# Shaping a minibinder against a phosphopantetheinyl transferase

Our target is a 4'-phosphopantetheinyl transferase superfamily protein from *Criibacterium bergeronii*, possibly a single domain of it. The site combines a strand at its N-terminus with a largely hydrophobic stretch near its C-terminus. Every structure and every effect on binding we discuss comes from a computational prediction of the interface, and none is measured.

Here is the target: MYDIYFEKINKTVTSIDFIFEILKNYYDFKGKKHDIIKTKNGKPYIKGYGLHFSISNKNDFIAVIVADNPVGIDIEVIKGKDRDNIAKKVLVQEEFLKYENLESKLEKEKKFLEFWTKKEAIIKKNGWKLSDIFNLDTKNYNCFTLFLKNYVLSVCL

And our 66-residue starting binder: MTTYEEDGVRITVRDTDDPELTRIYIQDLINGSFDTRLYAVIELDEDEAEEIAQNLLETLRELRNR

Structure prediction before any mutation:
């Protein structure tokens, strides 16, 4: 089981506010907002709770996934940027070949953000450090990507 | 409201009270009923909504076949 929420929020609403309301309204969470605490790497969780969740926000939008098992989610926005330098650093060889073989700047950026958000989702699922991104091959994980207008949203299940 | 359905996946696109925002639901067929898996509210026009729905159907169909 997994459920994904992606919507625009008021900038005064924190990620913790948003996940608390989701858990309360859709999963009958009986606890308090202060029961949502963070691991040493900053991943929010609820001790002893039967559901797992992951949060990502960009601009005015927030993405949340709630699941039966450890899970990660990440979103990014397509901005029309050249990604060649960061792609060389972050993408493993097979990923970089797929990236570099695309002709348009837009398609390259979409491909890079697909891999980037997958790697971030993998890190979040596993509670790893961001520095682990340089060693990740996304094909070894159960990931998928949704393209929602100019947002790129990836999940690791 | 527009609904796209293929291979046990249903995508529903609905208006909201905010004319700039469109609601998208993605549902999977599980045990003879559809469960919602995505609740999205994003800025879309009608052409964008159809394109997004087709891309989502393709992606989710591939996931079901893994």
């Amino acid at each position: 089981m997994y459920d994904i929420y992606f919507e625009k929020i008021n900038k005064t609403v924190t990620s913790i506010d948003f996940i608390f309301e989701i858990l309360k309204n859709y999963y009958d969470f009986k606890g308090k907002k202060h029961d949502i605490i963070k691991t040493k790497n900053g991943k929010p969780y609820i001790k002893g709770y039967g559901l797992h969740f992951s949060i990502s926000n960009k601009n005015d939008f927030i993405a949340v996934i709630v699941a039966d098992n450890p899970v990660g989610i990440d979103i990014e926005v397509i901005k029309g940027k050249d990604r060649d330098n960061i792609a060389k650093k972050v993408l493993v060889q097979e990923e970089f070949l797929k990236y570099e073989n695309l002709e348009s700047k837009l398609e390259k950026e979409k491909k890079f953000l697909e891999f980037w958000t997958k790697k971030e989702a993998i890190i979040k699922k596993n509670g790893w450090k961001l520095s682990d991104i340089f060693n990740l091959d996304t094909k070894n994980y159960n990931c998928f990507t949704l393209f929602l207008k100019n947002y790129v949203l990836s999940v690791c299940l | 409201m527009t609904t796209y359905e293929e291979d046990g996946v249903r995508i529903t696109v609905r208006d909201t009270d905010d004319p700039e925002l469109t609601r998208i639901y993605i549902q999977d067929l599980i045990n003879g009923s559809f469960d919602t898996r995505l609740y999205a509210v994003i800025e879309l026009d009608e052409d964008e909504a159809e394109e997004i729905a087709q891309n989502l159907l393709e992606t989710l169909r591939e996931l079901r076949n893994r």

The binder's fourth strand pairs with the target's N-terminal strand, while its helix lies along target residues 142–149. All swaps are in the binder, and each variant is compared with the parent sequence, the best design so far.

## 1. Ile42→Leu + Leu63→Tyr

We begin with Ile42, on the pairing strand against target Phe6, and Leu63, on the helix against target Phe144. Predicted binding is stronger, so this becomes the parent sequence. Both contacts survive, while Leu42 also reaches target Leu148 and Tyr63 hydrogen-bonds to target Asn142. Either addition could explain the gain.

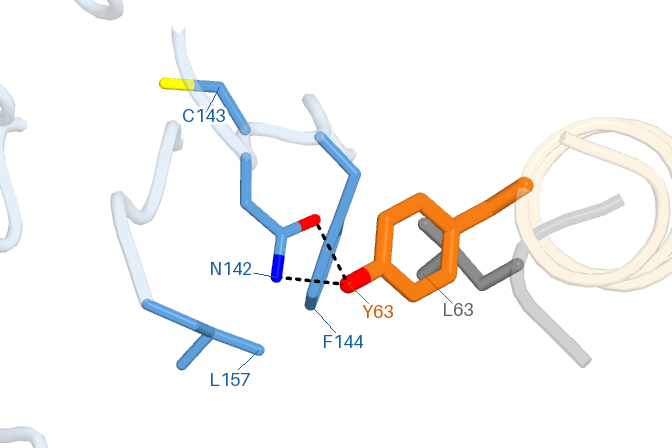
Leu63→Tyr, with the old side chain gray, the new one orange, and target residues including Asn142 and Phe144 blue. Only one of the repeated predictions is pictured each time, with dashes for its possible hydrogen bonds; the text follows the consensus of the predictions, so the two can differ.

## 2. Arg37→Asp + Ala40→Leu

Arg37 rests against target Tyr2 and pairs with target Ile4 through the backbone; Ala40 touches target Phe6. The variant underperforms badly in silico, and we discard it. Its placement is uncertain, but aspartate may repel target Asp3, or leucine may crowd the interface.

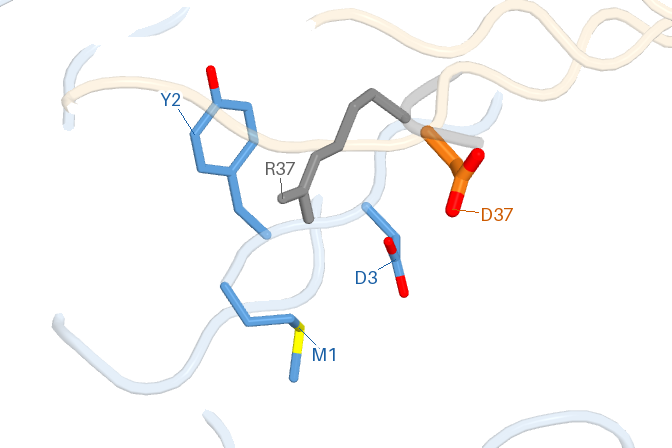
Arg37→Asp beside target Met1, Tyr2 and Asp3.

## 3. Tyr39→Trp + Thr59→Val

Tyr39 lies against target Tyr5, its backbone bonded to target Ile4 and Phe6. On the helix, Thr59 only grazes target Thr145 and Leu146. These swaps are expected to hurt greatly, so the parent sequence stays. Without a reliable pose, we can only suspect tryptophan's bulk or the loss of threonine's hydroxyl.

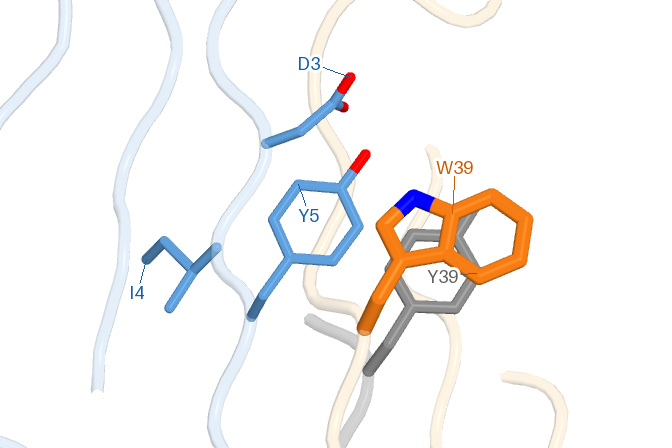
Tyr39→Trp with target Asp3, Ile4 and Tyr5.

## 4. Tyr39→Glu + Glu43→Asp

Again we replace the ring beside target Tyr5, now along with Glu43, a loop residue that forms a salt bridge with target Lys8 and a backbone hydrogen bond to target Lys149. Predicted binding is weaker, and we keep neither swap. Glu39 preserves the strand pairing but loses the ring's packing, a plausible cost. Asp43 moves the salt bridge to target Lys149.

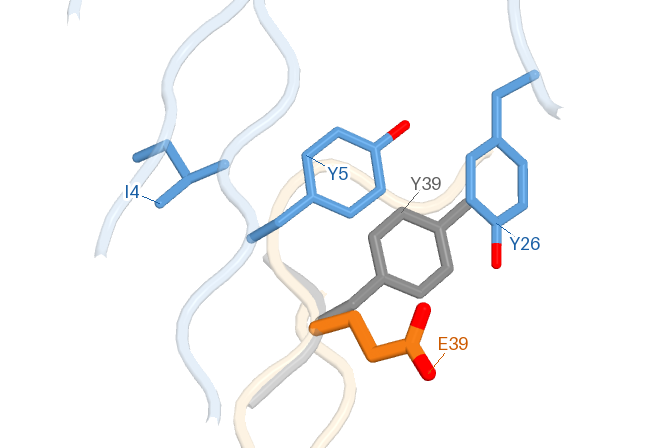
Tyr39→Glu near target Ile4, Tyr5 and Tyr26.

## 5. Val41→Arg + Glu48→Ser

Val41 pairs with target Phe6 and touches target Glu7, while the helix's Glu48 forms a salt bridge with target Lys149. The combination is predicted to impair binding severely and is dropped. No dependable pose emerges. Serine cannot supply that salt bridge, and arginine may suit the strand less than β-branched valine does.

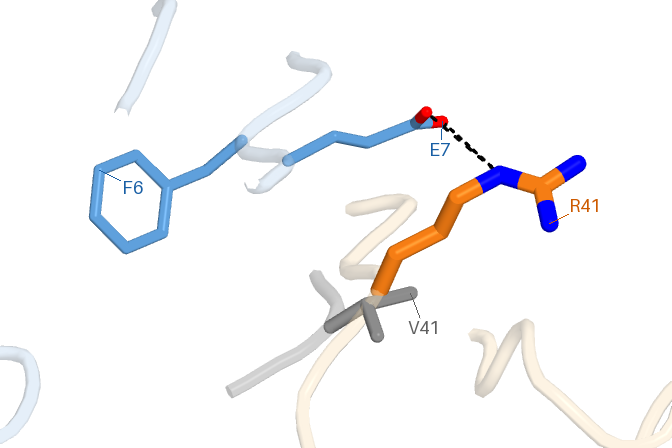
Val41→Arg next to target Phe6 and Glu7.

## 6. Glu43→Asn + Tyr63→Phe

Recall that Glu43 engages target Lys8 and Lys149, and Tyr63 target Asn142 and Phe144. In silico, this variant underperforms the parent sequence, which stays. Asn43 keeps the backbone bond without the salt bridge, and binder Val41 loses target Glu7. Phe63 packs broadly, against target Asn142, Cys143, Phe144 and Leu157, but perhaps that cannot replace tyrosine's hydrogen bond.

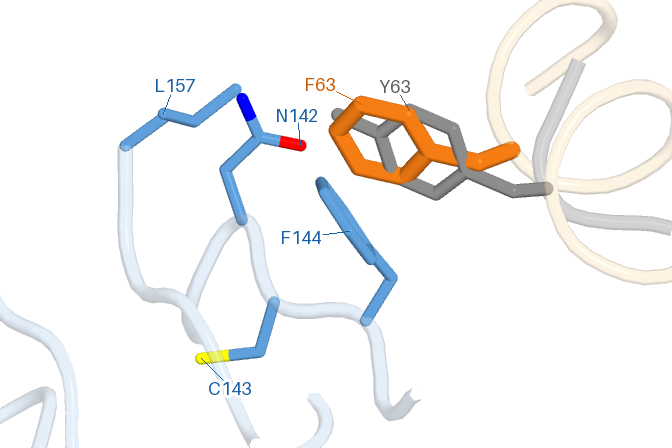
Tyr63→Phe among target Asn142, Cys143, Phe144 and Leu157.

## 7. Ala40→Glu + Tyr63→Leu

Ala40 faces target Phe6, and Tyr63 sits against target Asn142 and Phe144. Predicted binding is far weaker, so we move on without these swaps. The pose is unreliable, but remember that the starting binder had Leu63. That makes glutamate's charge beside a hydrophobic ring a suspect, though we cannot separate the two effects.

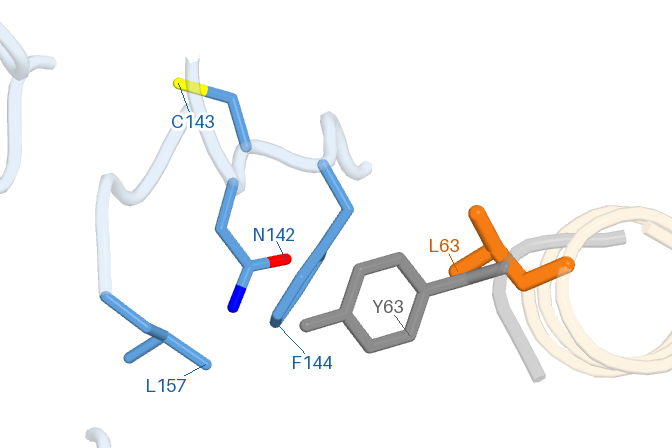
Tyr63→Leu near target Asn142 and Phe144, with the variant laid onto the earlier design's pose.

## 8. Arg37→Ile + Tyr39→Phe + Ile52→Phe + Arg66→Ala

On the strand, Arg37 and Tyr39 touch target Tyr2 and Tyr5. The helix's Ile52 meets target Leu148 and Lys149, and the terminal Arg66 bonds to the backbone of target Cys143. Together the swaps are expected to hurt, and we set them aside. The binder cannot be placed confidently; lost polar groups or extra bulk at position 52 might be responsible.

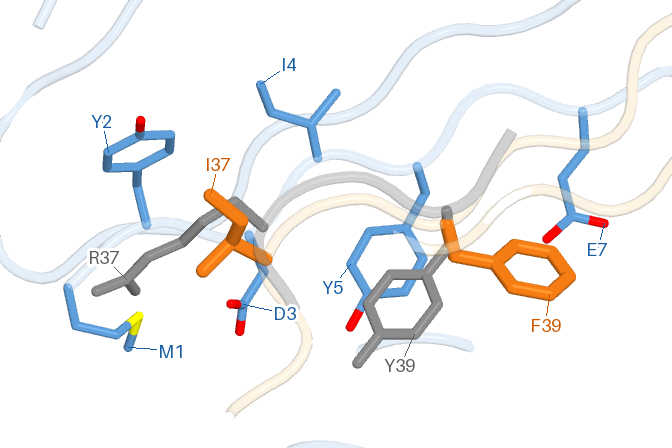
Tyr39→Phe and Arg37→Ile along target residues including Tyr2, Asp3 and Tyr5.

## 9. Arg37→His + Ala40→Ile + Leu56→Met + Arg66→Phe

Arg37, Ala40 and Arg66 contact target Tyr2, Phe6 and Cys143, respectively, while Leu56 reaches from the helix to target Leu146 and Leu148. This set is predicted to impair binding and is not kept. With no trustworthy pose the cause stays open, although crowding at position 40 is again possible.

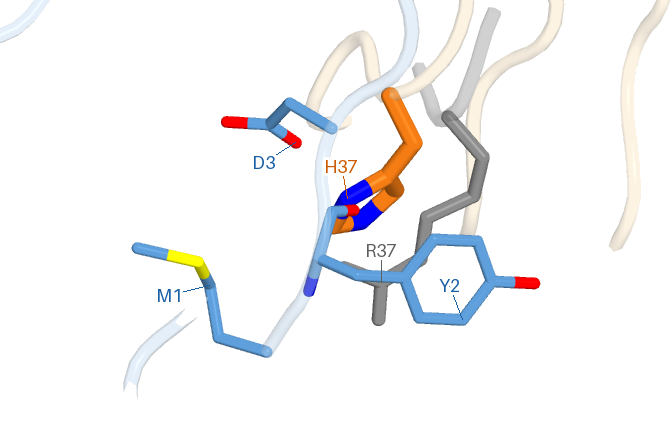
Arg37→His with target Met1, Tyr2 and Asp3.

## 10. Arg37→Asp + Val41→Ser

Both residues help pair the strands, with side chains against target Tyr2 and Glu7, respectively. Predicted binding is much weaker, leaving the parent sequence in place. The complex is again uncertain. Both variants carrying Asp37 fare poorly, consistent with repulsion from target Asp3, but serine could also loosen the strand.

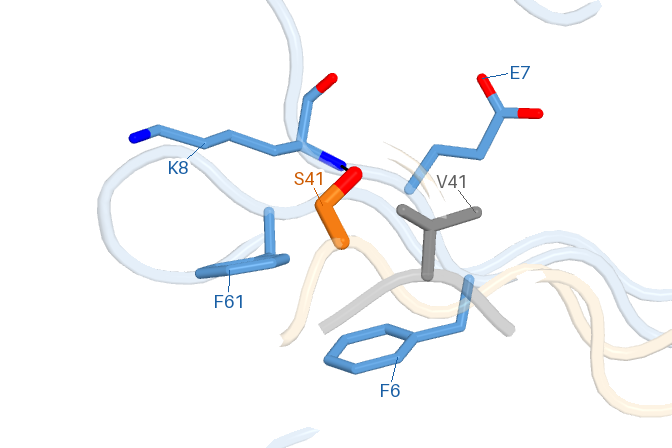
Val41→Ser near target Phe6, Glu7, Lys8 and Phe61.

## 11. Ile11→Val + Glu43→Pro

Ile11, on the second strand, has no lasting target contact; Glu43 engages target Lys8 and Lys149. This variant outperforms by a wide margin in silico and becomes the parent sequence.

Pro43 keeps the backbone bond to target Lys149, and both it and binder Leu42 now touch target Phe61. Binder Tyr63 gains target Leu157, while binder Val41 loses target Glu7. So the salt bridge to target Lys8 is dispensable. Proline may stiffen the loop and offer a better nonpolar surface, though Val11, still away from the interface, could contribute through the fold.

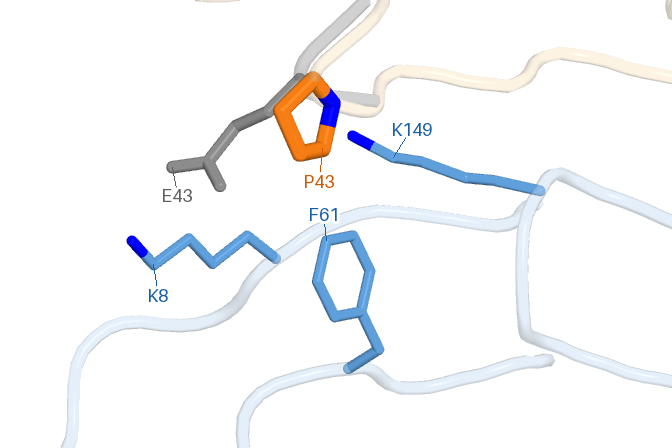
Glu43→Pro beside target Lys8, Phe61 and Lys149.

## 12. Arg14→Ser + Thr36→Ile + Ile52→Thr + Thr59→Ser

Arg14, on the second strand, makes no steady contact. Thr36, opening the pairing strand, brushes target Tyr2 and Asp3. Ile52 meets target Leu148 and Lys149, and Thr59 skims target Thr145 and Leu146. The swaps are expected to help, and all four carry forward.

Ile36 now nestles against target Tyr2 and Phe144. The backbones of binder Asp35 and Arg37 bond to target Tyr2, and Asp35 touches target Met1. This longer pairing plausibly outweighs the loss of binder Arg37's packing against target Tyr2 and binder Arg66's bond to target Cys143. Thr52 touches only target Leu148, while the serines add no contacts.

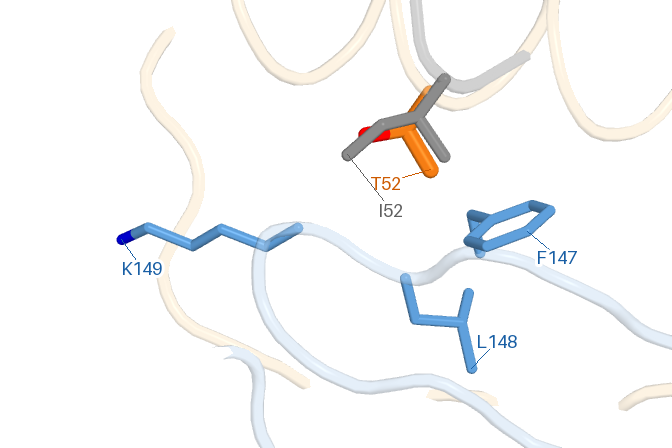
Ile52→Thr facing target Phe147, Leu148 and Lys149.

## 13. Arg37→Gln + Leu42→Gln

Arg37 now has a salt bridge with target Asp3 besides its backbone bonds, and Leu42 sits among target Phe6, Phe61 and Leu148. The variant underperforms in silico and is dropped. The binder shifts: Gln37 hardly reaches the target, Gln42 bonds to the backbone of target Lys8, and binder residues 35 and 36 lose contacts. Binder Asp18 and Leu21 instead find target Tyr26 and Tyr5. A polar amide probably suits the hydrophobic cluster poorly, and the lost salt bridge may add to the cost.

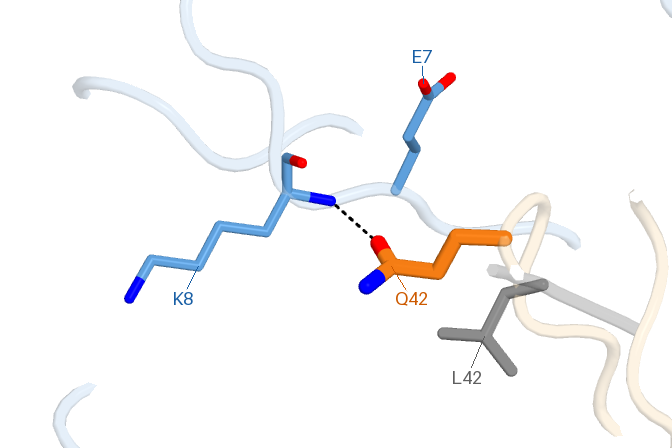
Leu42→Gln near target Glu7 and Lys8, with the old binder laid onto the new pose.

## 14. Glu6→Asp + Thr52→Ile

Glu6, on the first strand, has no regular target partner, and Thr52 touches target Leu148. Predicted binding is weaker, so both original residues stay. Ile52 regains target Lys149, while binder Asp35 loses target Met1. Notice that restoring a contact need not help. The contacts don't clearly explain this result, and Asp6 may matter.

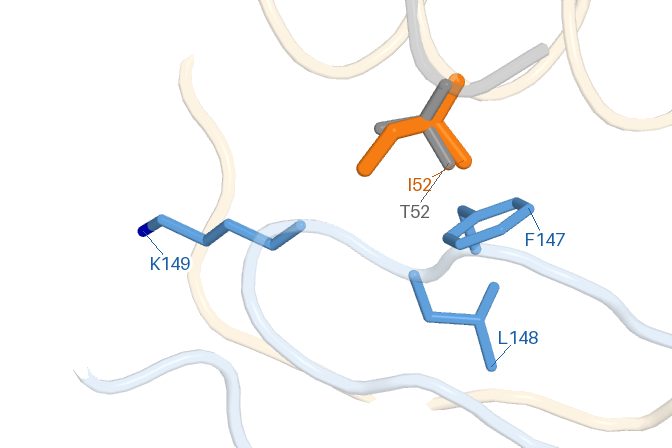
Thr52→Ile facing target Phe147, Leu148 and Lys149.

## 15. Pro43→Leu + Leu56→Trp

Pro43 leans on target Phe61, and Leu56 on target Leu146 and Leu148. These swaps are predicted to impair binding sharply, and we keep neither. Leu43 trades target Phe61 for Lys8; Trp56 bonds to the backbone of target Phe147 but loses target Leu148. Binder Val41 and Arg66 gain contacts as binder Asp35 loses one. Disrupted hydrophobic packing is the likely cost.

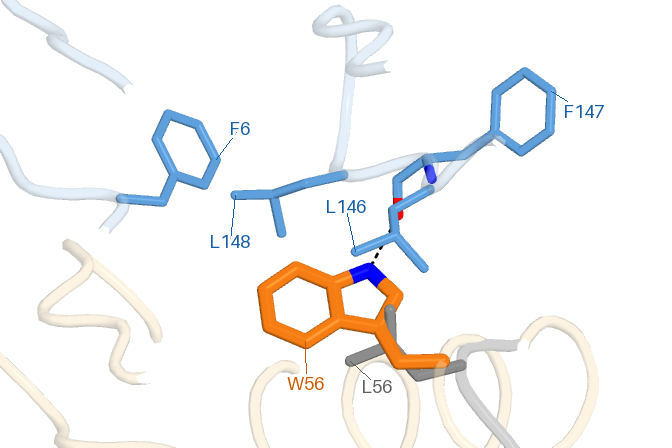
Leu56→Trp among target Phe6, Leu146, Phe147 and Leu148.

## 16. Ile26→Val + Asn31→Asp

Ile26 is on the binder's third strand and Asn31 is in a loop, neither in steady contact with the target. The pair is predicted to improve binding and joins the parent sequence. The new residues also stay off the interface, so contacts offer no explanation; an effect on the binder's fold or charge is conceivable.

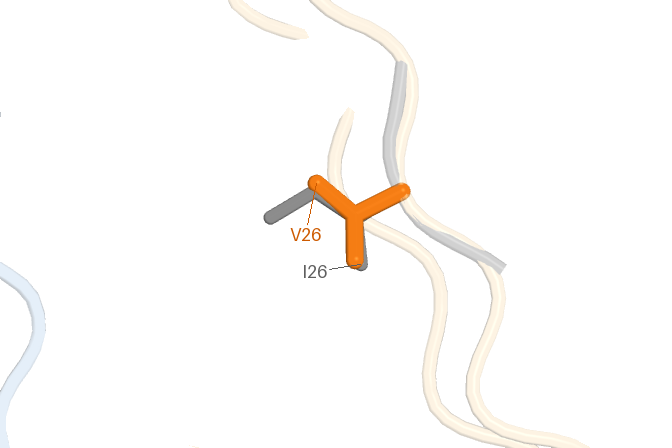
Ile26→Val, with no target residue close enough to draw.

## 17. Leu38→Arg + Arg66→Gln

Leu38, on the pairing strand, presses against target Ile4, and Arg66 hydrogen-bonds to target Asn142. The swaps are expected to hurt substantially, so the parent sequence stands. We get no reliable pose, but placing arginine's charge in a hydrophobic contact is a plausible cause.

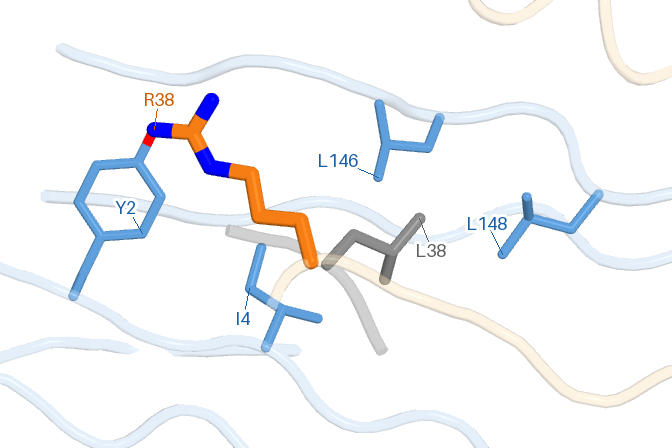
Leu38→Arg with target Tyr2, Ile4, Leu146 and Leu148.

## What this target wants

Variant 16 is our best design, and it carries the swaps of variants 1, 11 and 12 as well. Its modelled interface is confident, and its predicted binding is far stronger than the starting binder's.

Here is its sequence: MTTYEEDGVRVTVSDTDDPELTRIYVQDLIDGSFDIRLYAVLPLDEDEAEETAQNLLESLREYRNR

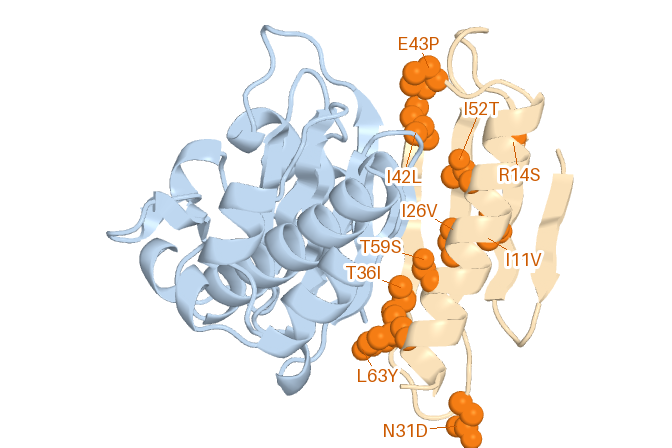
The final complex, with the target pale blue, the binder pale orange, and side chains that differ from the start as orange spheres.

Because swaps always come in groups, our lessons about single positions are inferences. The predictions favor backbone pairing between binder residues 35–41 and target Tyr2, Ile4 and Phe6. Along that stretch of the binder, they favor hydrophobic side chains at 36, 38 and 41, arginine at 37, tyrosine at 39 and a small alanine at 40. Just beyond, Leu42 and Pro43 cover target Phe61.

On the binder's helix, they favor Glu48 opposite target Lys149, a compact Thr52, and leucines at 56 and 60 over the patch around target Leu146. Ser59 bonds to the backbone of target Thr145 in the final model, and Tyr63 offers a ring to target Phe144 and a hydrogen bond to target Asn142.

What should we avoid? The predictions argue against an acid at binder position 37, charged or polar replacements at 38 and 40–42, and extra bulk at 39, 40 and 56.